# Designing a minibinder for a KEOPS Pcc1-like subunit

The target is the KEOPS complex Pcc1-like subunit from Natranaeroarchaeum.

Target sequence: MDAFVHGATYTFAYDSATVARIIERSVRPEVGDIDDERSQVSLSRSESTIEVTVEATDLVALRAASNTWLTLVDVAESVADCGRACR

Starting binder sequence: MSSNRPKIYFATIILENGNTVRQRFVSESIKEIVRYIVDLFDKIKEVILKDEDEEYIFDSLKELRKFLLQ

This is the structural model for those sequences.
Amino acid sequence: MDAFVHGATYTFAYDSATVARIIERSVRPEVGDIDDERSQVSLSRSESTIEVTVEATDLVALRAASNTWLTLVDVAESVADCGRACR
Amino acid sequence: MSSNRPKIYFATIILENGNTVRQRFVSESIKEIVRYIVDLFDKIKEVILKDEDEEYIFDSLKELRKFLLQ
């Protein structure tokens, strides 16, 4: 019986590895805080691309974790843009 | 016990903003998968959904919704 039978990988492409690293560092602290019994999240970066992988026991948990992470990444992107514009 | 056995589905979803989503599902019904995708994303450019045997290509959110009505 496989507890995490559903999964989703979200790929975010950025203009540079520097931008991707900023986004990664902004969201990585949240990885452990979002996990629960019904879902698990992992984060990886390759060059200028970030991958967020969500695994879940059911579609409801998959949707909830996915929405949370999509929101977190959206916020991180806004902060990164503000930092660049303010400089 | 069950009349249908779950299958493994892989979906590649291309969003209008250029981001991609790859999903793996275990489900007895391809329509459950399509409904899940439609409910989660509003701005879909393309979905490629496949199992061991077949591949389904949807060129828009409208095509996904049409599939659900069949």
């Amino acid at each position: 019986m496989d507890a995490f039978v559903h999964g989703a990988t979200y790929t975010f492409a950025y203009d540079s590895a520097t931008v991707a690293r900023i986004i990664e560092r902004s969201v990585r602290p949240e990885v452990g805080d979002i996990d629960d019994e019904r879902s698990q999240v992992s984060l990886s970066r390759s060059e200028s691309t970030i991958e967020v992988t969500v695994e879940a026991t059911d579609l409801v948990a998959l949707r909830a974790a996915s929405n949370t992470w999509l929101t977190l990444v959206d916020v991180a992107e806004s902060v990164a843009d503000c930092g660049r514009a303010c400089r | 016990m069950s009349s249908n056995r779950p299958k493994i589905y892989f979906a590649t979803i291309i969003l209008e903003n250029g981001n991609t989503v790859r999903q793996r599902f275990v489900s007895e019904s391809i329509k459950e998968i399509v409904r899940y995708i439609v409910d989660l994303f509003d701005k879909i450019k393309e979905v490629i959904l496949k199992d061991e045997d077949e591949e389904y290509i949807f060129d828009s959110l409208k095509e996904l919704r049409k599939f659900l009505l069949q």

Nothing here is measured in an experiment: every structure and every effect on binding is a computed prediction.

## The paired strand and the loops

Swapping R22→Y and R24→L into the starting binder, the first parent, is predicted to leave it a far weaker binder. In the parent, both arginines lie on the second strand and form backbone hydrogen bonds, R22 with target T9 and R24 with target G7. R22 also makes a salt bridge with target E51, and R24 bonds to the backbone of target V5. The mutant cannot be placed reliably on the target, so neither substitution can be singled out, and both are dropped.

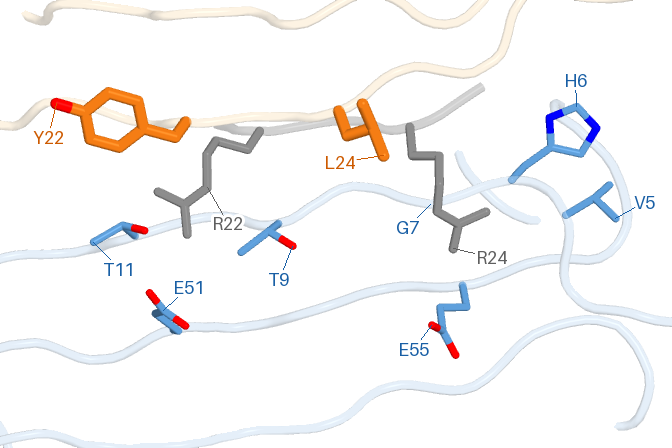
Binder R22→Y and R24→L near target V5, G7, T9 and E51, with old side chains in gray, new ones in orange and target residues in blue. The close-ups each come from a single predicted structure, whose polar contacts are dashed; some don't hold up in repeat predictions, and the text doesn't count them.

It would seem that N19→A with F25→W leaves predicted affinity lower. The parent's N19 rests against target F12, and its F25, further along the strand, meets L59 and L62 of the target helix. Alanine may give up the first contact and tryptophan may crowd the second, but the modelled complex is too uncertain to tell. The parent stays.

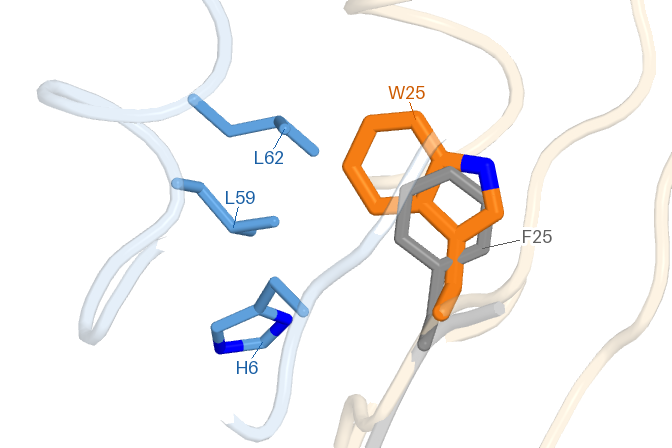
Binder F25→W beside target H6, L59 and L62.

With Q23→R in place, the target is expected to be engaged far worse than by the parent. Binder Q23 sits in the middle of the paired strand, against target A8. No dependable binding mode emerges for the mutant, which is discarded. A plausible reason is that arginine brings a charge into a sheltered spot with nothing to balance it.

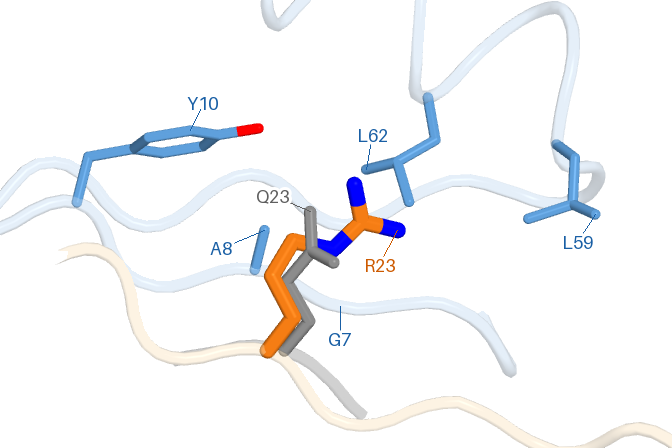
Binder Q23→R among target A8, Y10, L59 and L62.

With F25→L and E28→D installed, the binder is predicted to prove superior. Binder F25 presses on target L59 and L62, whereas the smaller L25 only grazes them, along with target H6 and G7. Binder position 28 lies in a loop and makes no lasting target contact as either acid. Leucine may let the neighboring residues settle more comfortably, although its effect cannot be separated from that of the loop change. Both substitutions pass into the new parent.

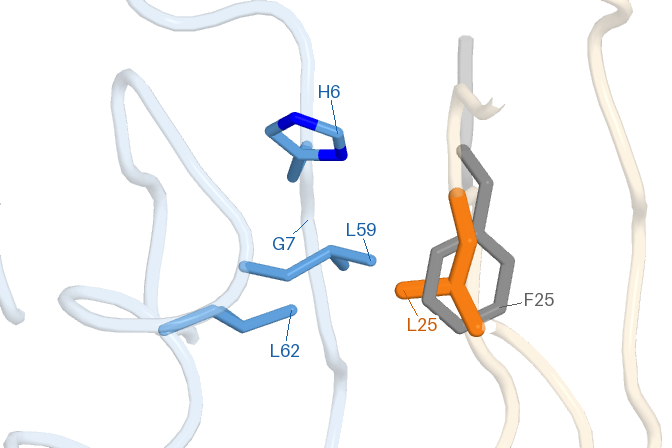
Binder F25→L with target H6, G7, L59 and L62.

Summary for N4→G: a neutral change in predicted binding. This binder loop position has no consistent contact with the target before or after, so removing the side chain plausibly costs the interface nothing. The parent keeps N4.

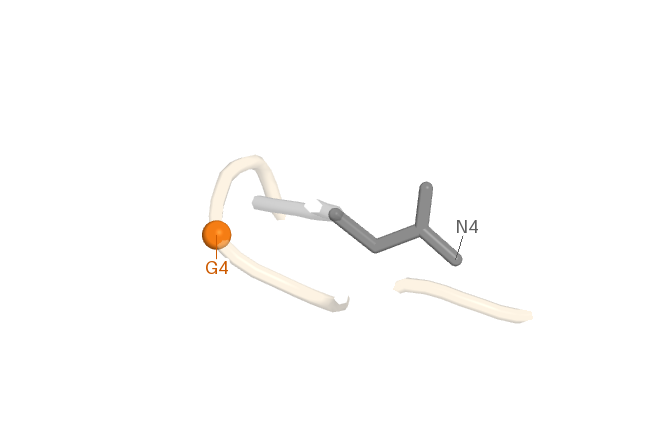
Binder N4→G, with no target residue close enough to be drawn.

## The helix face and the strand beside it

In the mutant carrying V21→L and L40→I, computed target binding is diminished. Binder position 21, on the strand, lies against target Y10 with either side chain. On the binder's first helix, L40 reaches target S66, N67 and L70, but I40 meets target R63 instead. Isoleucine branches closer to the backbone and may be the wrong shape for that patch, though the larger residue at 21 could also contribute. Neither is kept.

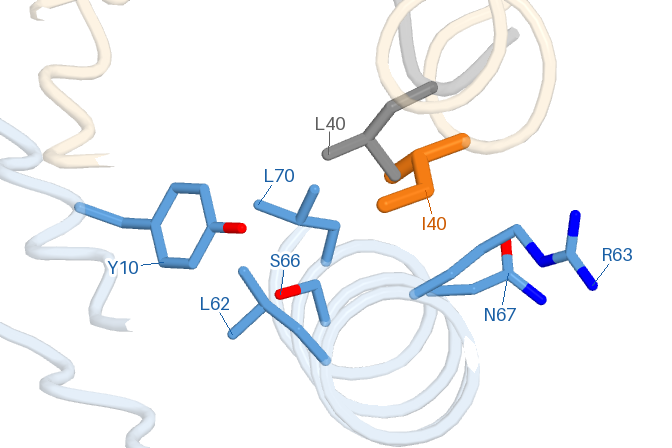
Binder L40→I facing target R63, S66, N67 and L70.

Swapping in V21→T and L25→Q is expected to weaken binding. Binder T21 still touches target Y10, and Q25 sits against target L59 and L62 more fully than leucine does. Both substitutions, however, put polar groups against largely nonpolar surfaces, where they probably shed water without gaining hydrogen bonds in return. Closer contact is not necessarily favorable contact, and the parent stands.

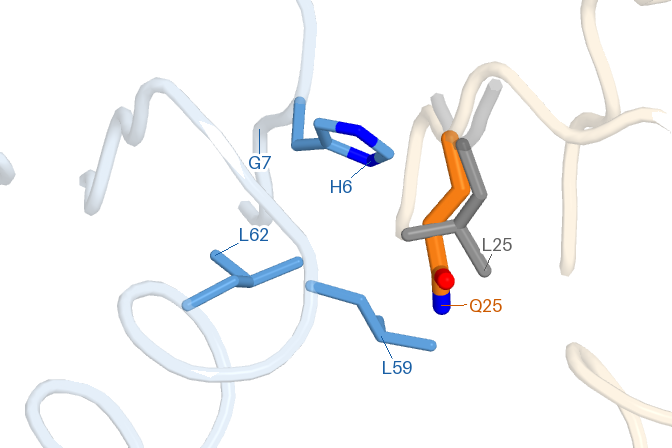
Binder L25→Q next to target H6, G7, L59 and L62.

It would seem that I33→Y lowers the modelled affinity. Neither residue at this binder helix position holds a contact with the target, yet the interface shifts elsewhere: binder L25 settles onto target H6, while binder L40 loses target S66. The bulky ring may alter how the helix sits within the binder's own fold. I33 is retained.

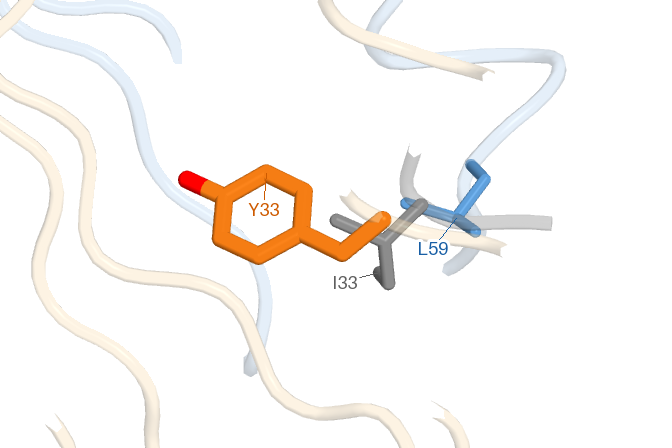
Binder I33→Y, shown with target L59.

With V26→T and I33→M in place, the target is predicted to be engaged less well than by the parent. On the strand, binder T26 keeps valine's packing against target V5 and its backbone hydrogen bond to target H6, and adds a bond to the V5 backbone. Binder M33, like isoleucine, stays clear of the target. These contacts do not explain the loss, though a second setback involving position 33 hints that isoleucine supports the fold. Both substitutions are dropped.

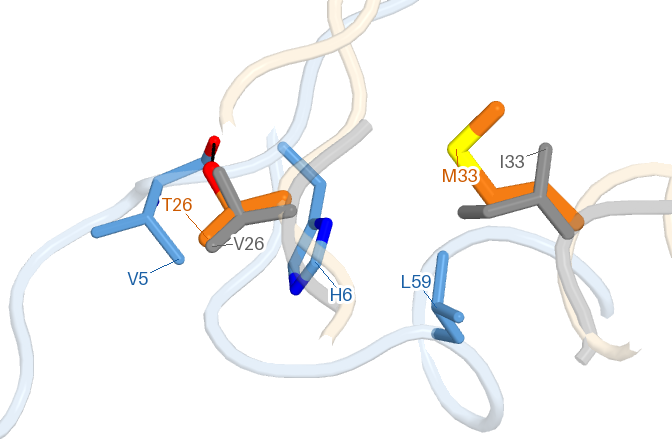
Binder V26→T and I33→M with target V5, H6 and L59.

With R24→D and E32→N installed, the binder is expected to prove inferior. In the parent, R24 bonds to the backbones of target V5 and G7, and E32 on the helix leans on target L59. The mutant's position on the target is too uncertain for new contacts to be read. Aspartate is generally a poor strand former and may unsettle the pairing, but position 24 is never changed alone, so its share is unknown. The parent is unchanged.

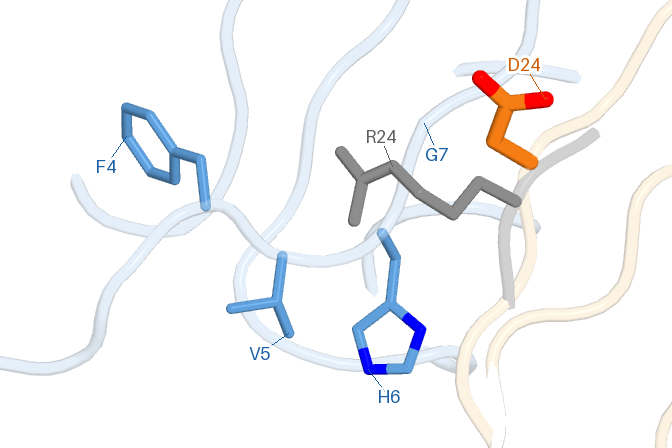
Binder R24→D alongside target F4, V5, H6 and G7.

Summary for R22→H with V26→S: computed binding is about the same. Binder H22 preserves the backbone pairing with target T9, and S26 preserves the backbone bond to target H6 while giving up valine's packing against target V5. At these two positions the main chain may matter more than the side chain. The mutant offers no clear gain and is not carried forward.

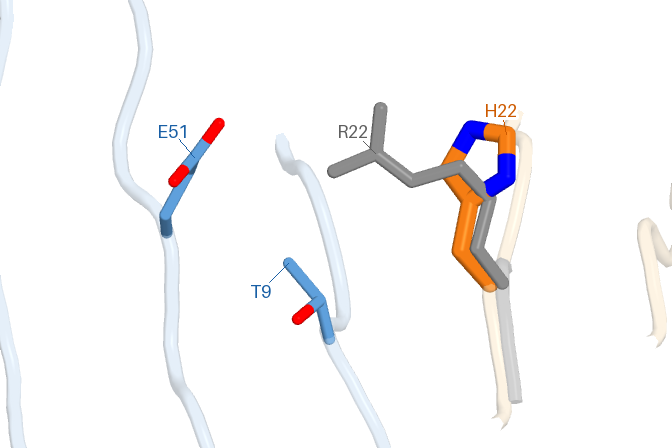
Binder R22→H near target T9 and E51.

## Where the two helices meet

In the D39→E mutant, predicted target binding is preserved. Binder D39 only brushes target R63, whereas the longer glutamate forms a salt bridge with it. An ion pair at the edge of an interface competes with water and restrains flexible side chains, which may be why this one brings no evident benefit. The parent keeps D39.

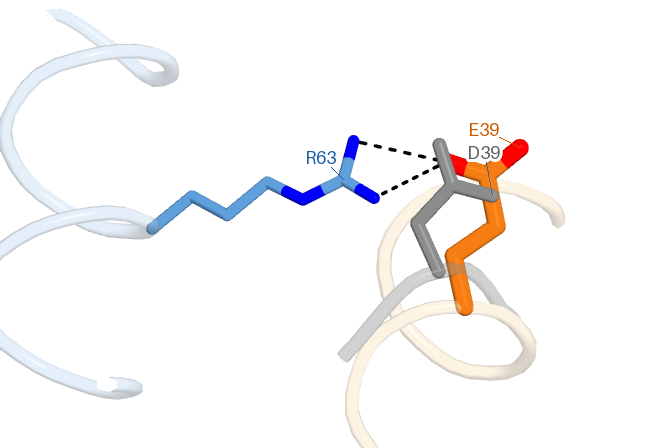
Binder D39→E opposite target R63.

Swapping in Y36→F and L40→Q is predicted to give a stronger binder. Binder Y36 lies against target L62 and R63, and F36 extends that contact to target L59, suggesting that a ring without a hydroxyl suits these leucines. Binder Q40 trades leucine's packing against target S66, N67 and L70 for a hydrogen bond to target Y10. This mutant alone cannot show which substitution helps, and both enter the new parent.

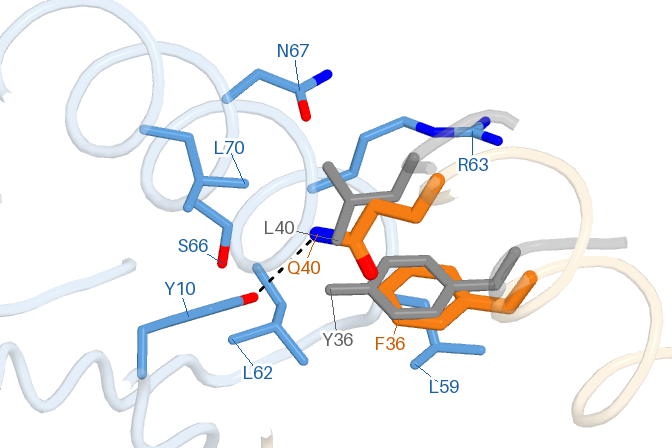
Binder Y36→F and L40→Q with target Y10, L59, L62, R63, S66 and L70.

It would seem that the reversion Q40→L leaves predicted affinity higher still. The hydrogen bonds from binder Q40 and Q23 to target Y10 disappear, and L40 nestles against target Y10, S66 and L70. Binder F41 also gains target L70, while binder N19 gains target F12 and a bond to the backbone of target A13. Nonpolar packing appears to serve this patch better than those lost hydrogen bonds. The mutant becomes the parent. It differs from the parent of two steps earlier only by Y36→F, which isolates that substitution as a predicted gain.

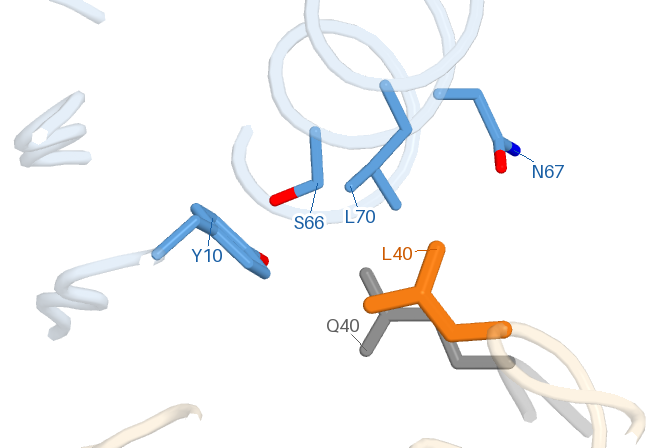
Binder Q40→L among target Y10, S66, N67 and L70.

## The ends and middle of the strand

With V26→G and E32→R in place, modelled engagement of the target is worse than the parent's. Binder G26 keeps the backbone bond to target H6 but loses valine's packing against target V5 and H6. Binder R32 hardly reaches target L59, on which E32 rests. A salt bridge appears between binder R24 and target E55, but binder N19 and F41 lose target F12 and L70, respectively. Since serine is tolerated at 26 in an earlier mutant, glycine's flexibility or the charge reversal at 32 seems a likelier cause than the missing valine contact alone. Neither is kept.

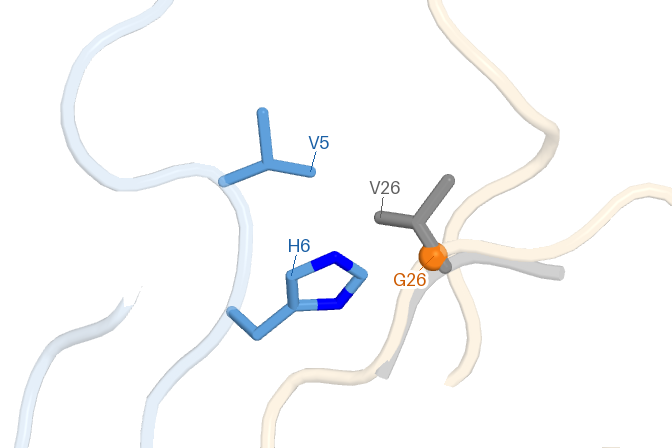
Binder V26→G beside target V5 and H6.

With N19→W installed, the binder is computed to be inferior. Binder W19 still touches target F12 and also reaches target L70, but it lacks asparagine's hydrogen bond to the backbone of target A13. A small, well-placed polar group seems to be worth more at this end of the strand than extra nonpolar surface. N19 stays.

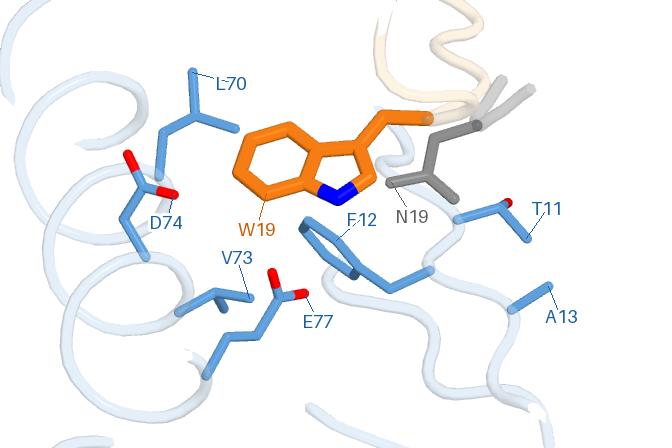
Binder N19→W near target F12, A13 and L70.

Summary for Q23→F with F41→L: a predicted improvement. Binder F23 covers target A8, as glutamine does, but with a nonpolar ring that should suit alanine's methyl group. That reading agrees with the poor result for arginine here. In the loop after the binder helix, L41 only skims target Y10 and L70, against which F41 sits fully. The smaller residue may make room for the new ring, but neither substitution is tested alone. Both are carried forward.

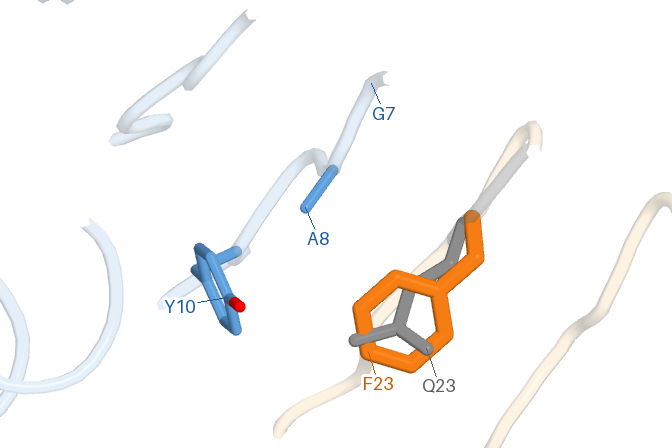
Binder Q23→F with target G7, A8 and Y10.

## The whole interface

This last mutant is the best design overall. It is predicted to bind far better than the start, with a confidently modelled interface, and carries Q23→F, F25→L, E28→D, Y36→F and F41→L.

Final binder sequence: MSSNRPKIYFATIILENGNTVRFRLVSDSIKEIVRFIVDLLDKIKEVILKDEDEEYIFDSLKELRKFLLQ

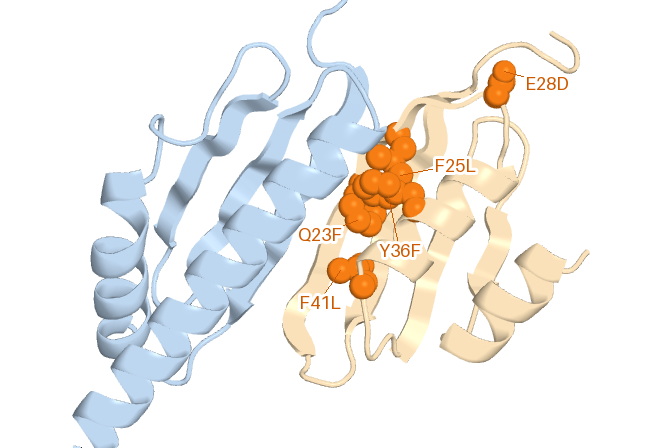
The final complex, with the target in pale blue, the binder in pale orange and the side chains that differ from the start as orange spheres.

## What the target wants from a binder

The predictions favor a strand that pairs with the target's own, through backbone hydrogen bonds from binder T20, R22 and R24 to target T11, T9 and G7, with binder V26 bonding to target H6. Along this binder strand they favor asparagine at 19 for the target A13 backbone, valine at 21 against target Y10, and phenylalanine at 23 over target A8. Leucine is favored at binder positions 25 and 41, though the gains involving 23, 25 and 41 all come from paired substitutions.

On the binder helix, the best-supported choices are phenylalanine at 36, against target L59, L62 and R63, and leucine at 40, against target S66 and L70.

The predictions argue against arginine at binder position 23, tryptophan at 19 and tyrosine at 33. Less directly, they disfavor polar residues at 21 and 25, glycine at 26, isoleucine at 40, and replacing R24 or E32. An added salt bridge or hydrogen bond does not reliably raise predicted affinity, and the favored designs combine intact backbone pairing with well-fitted nonpolar side chains.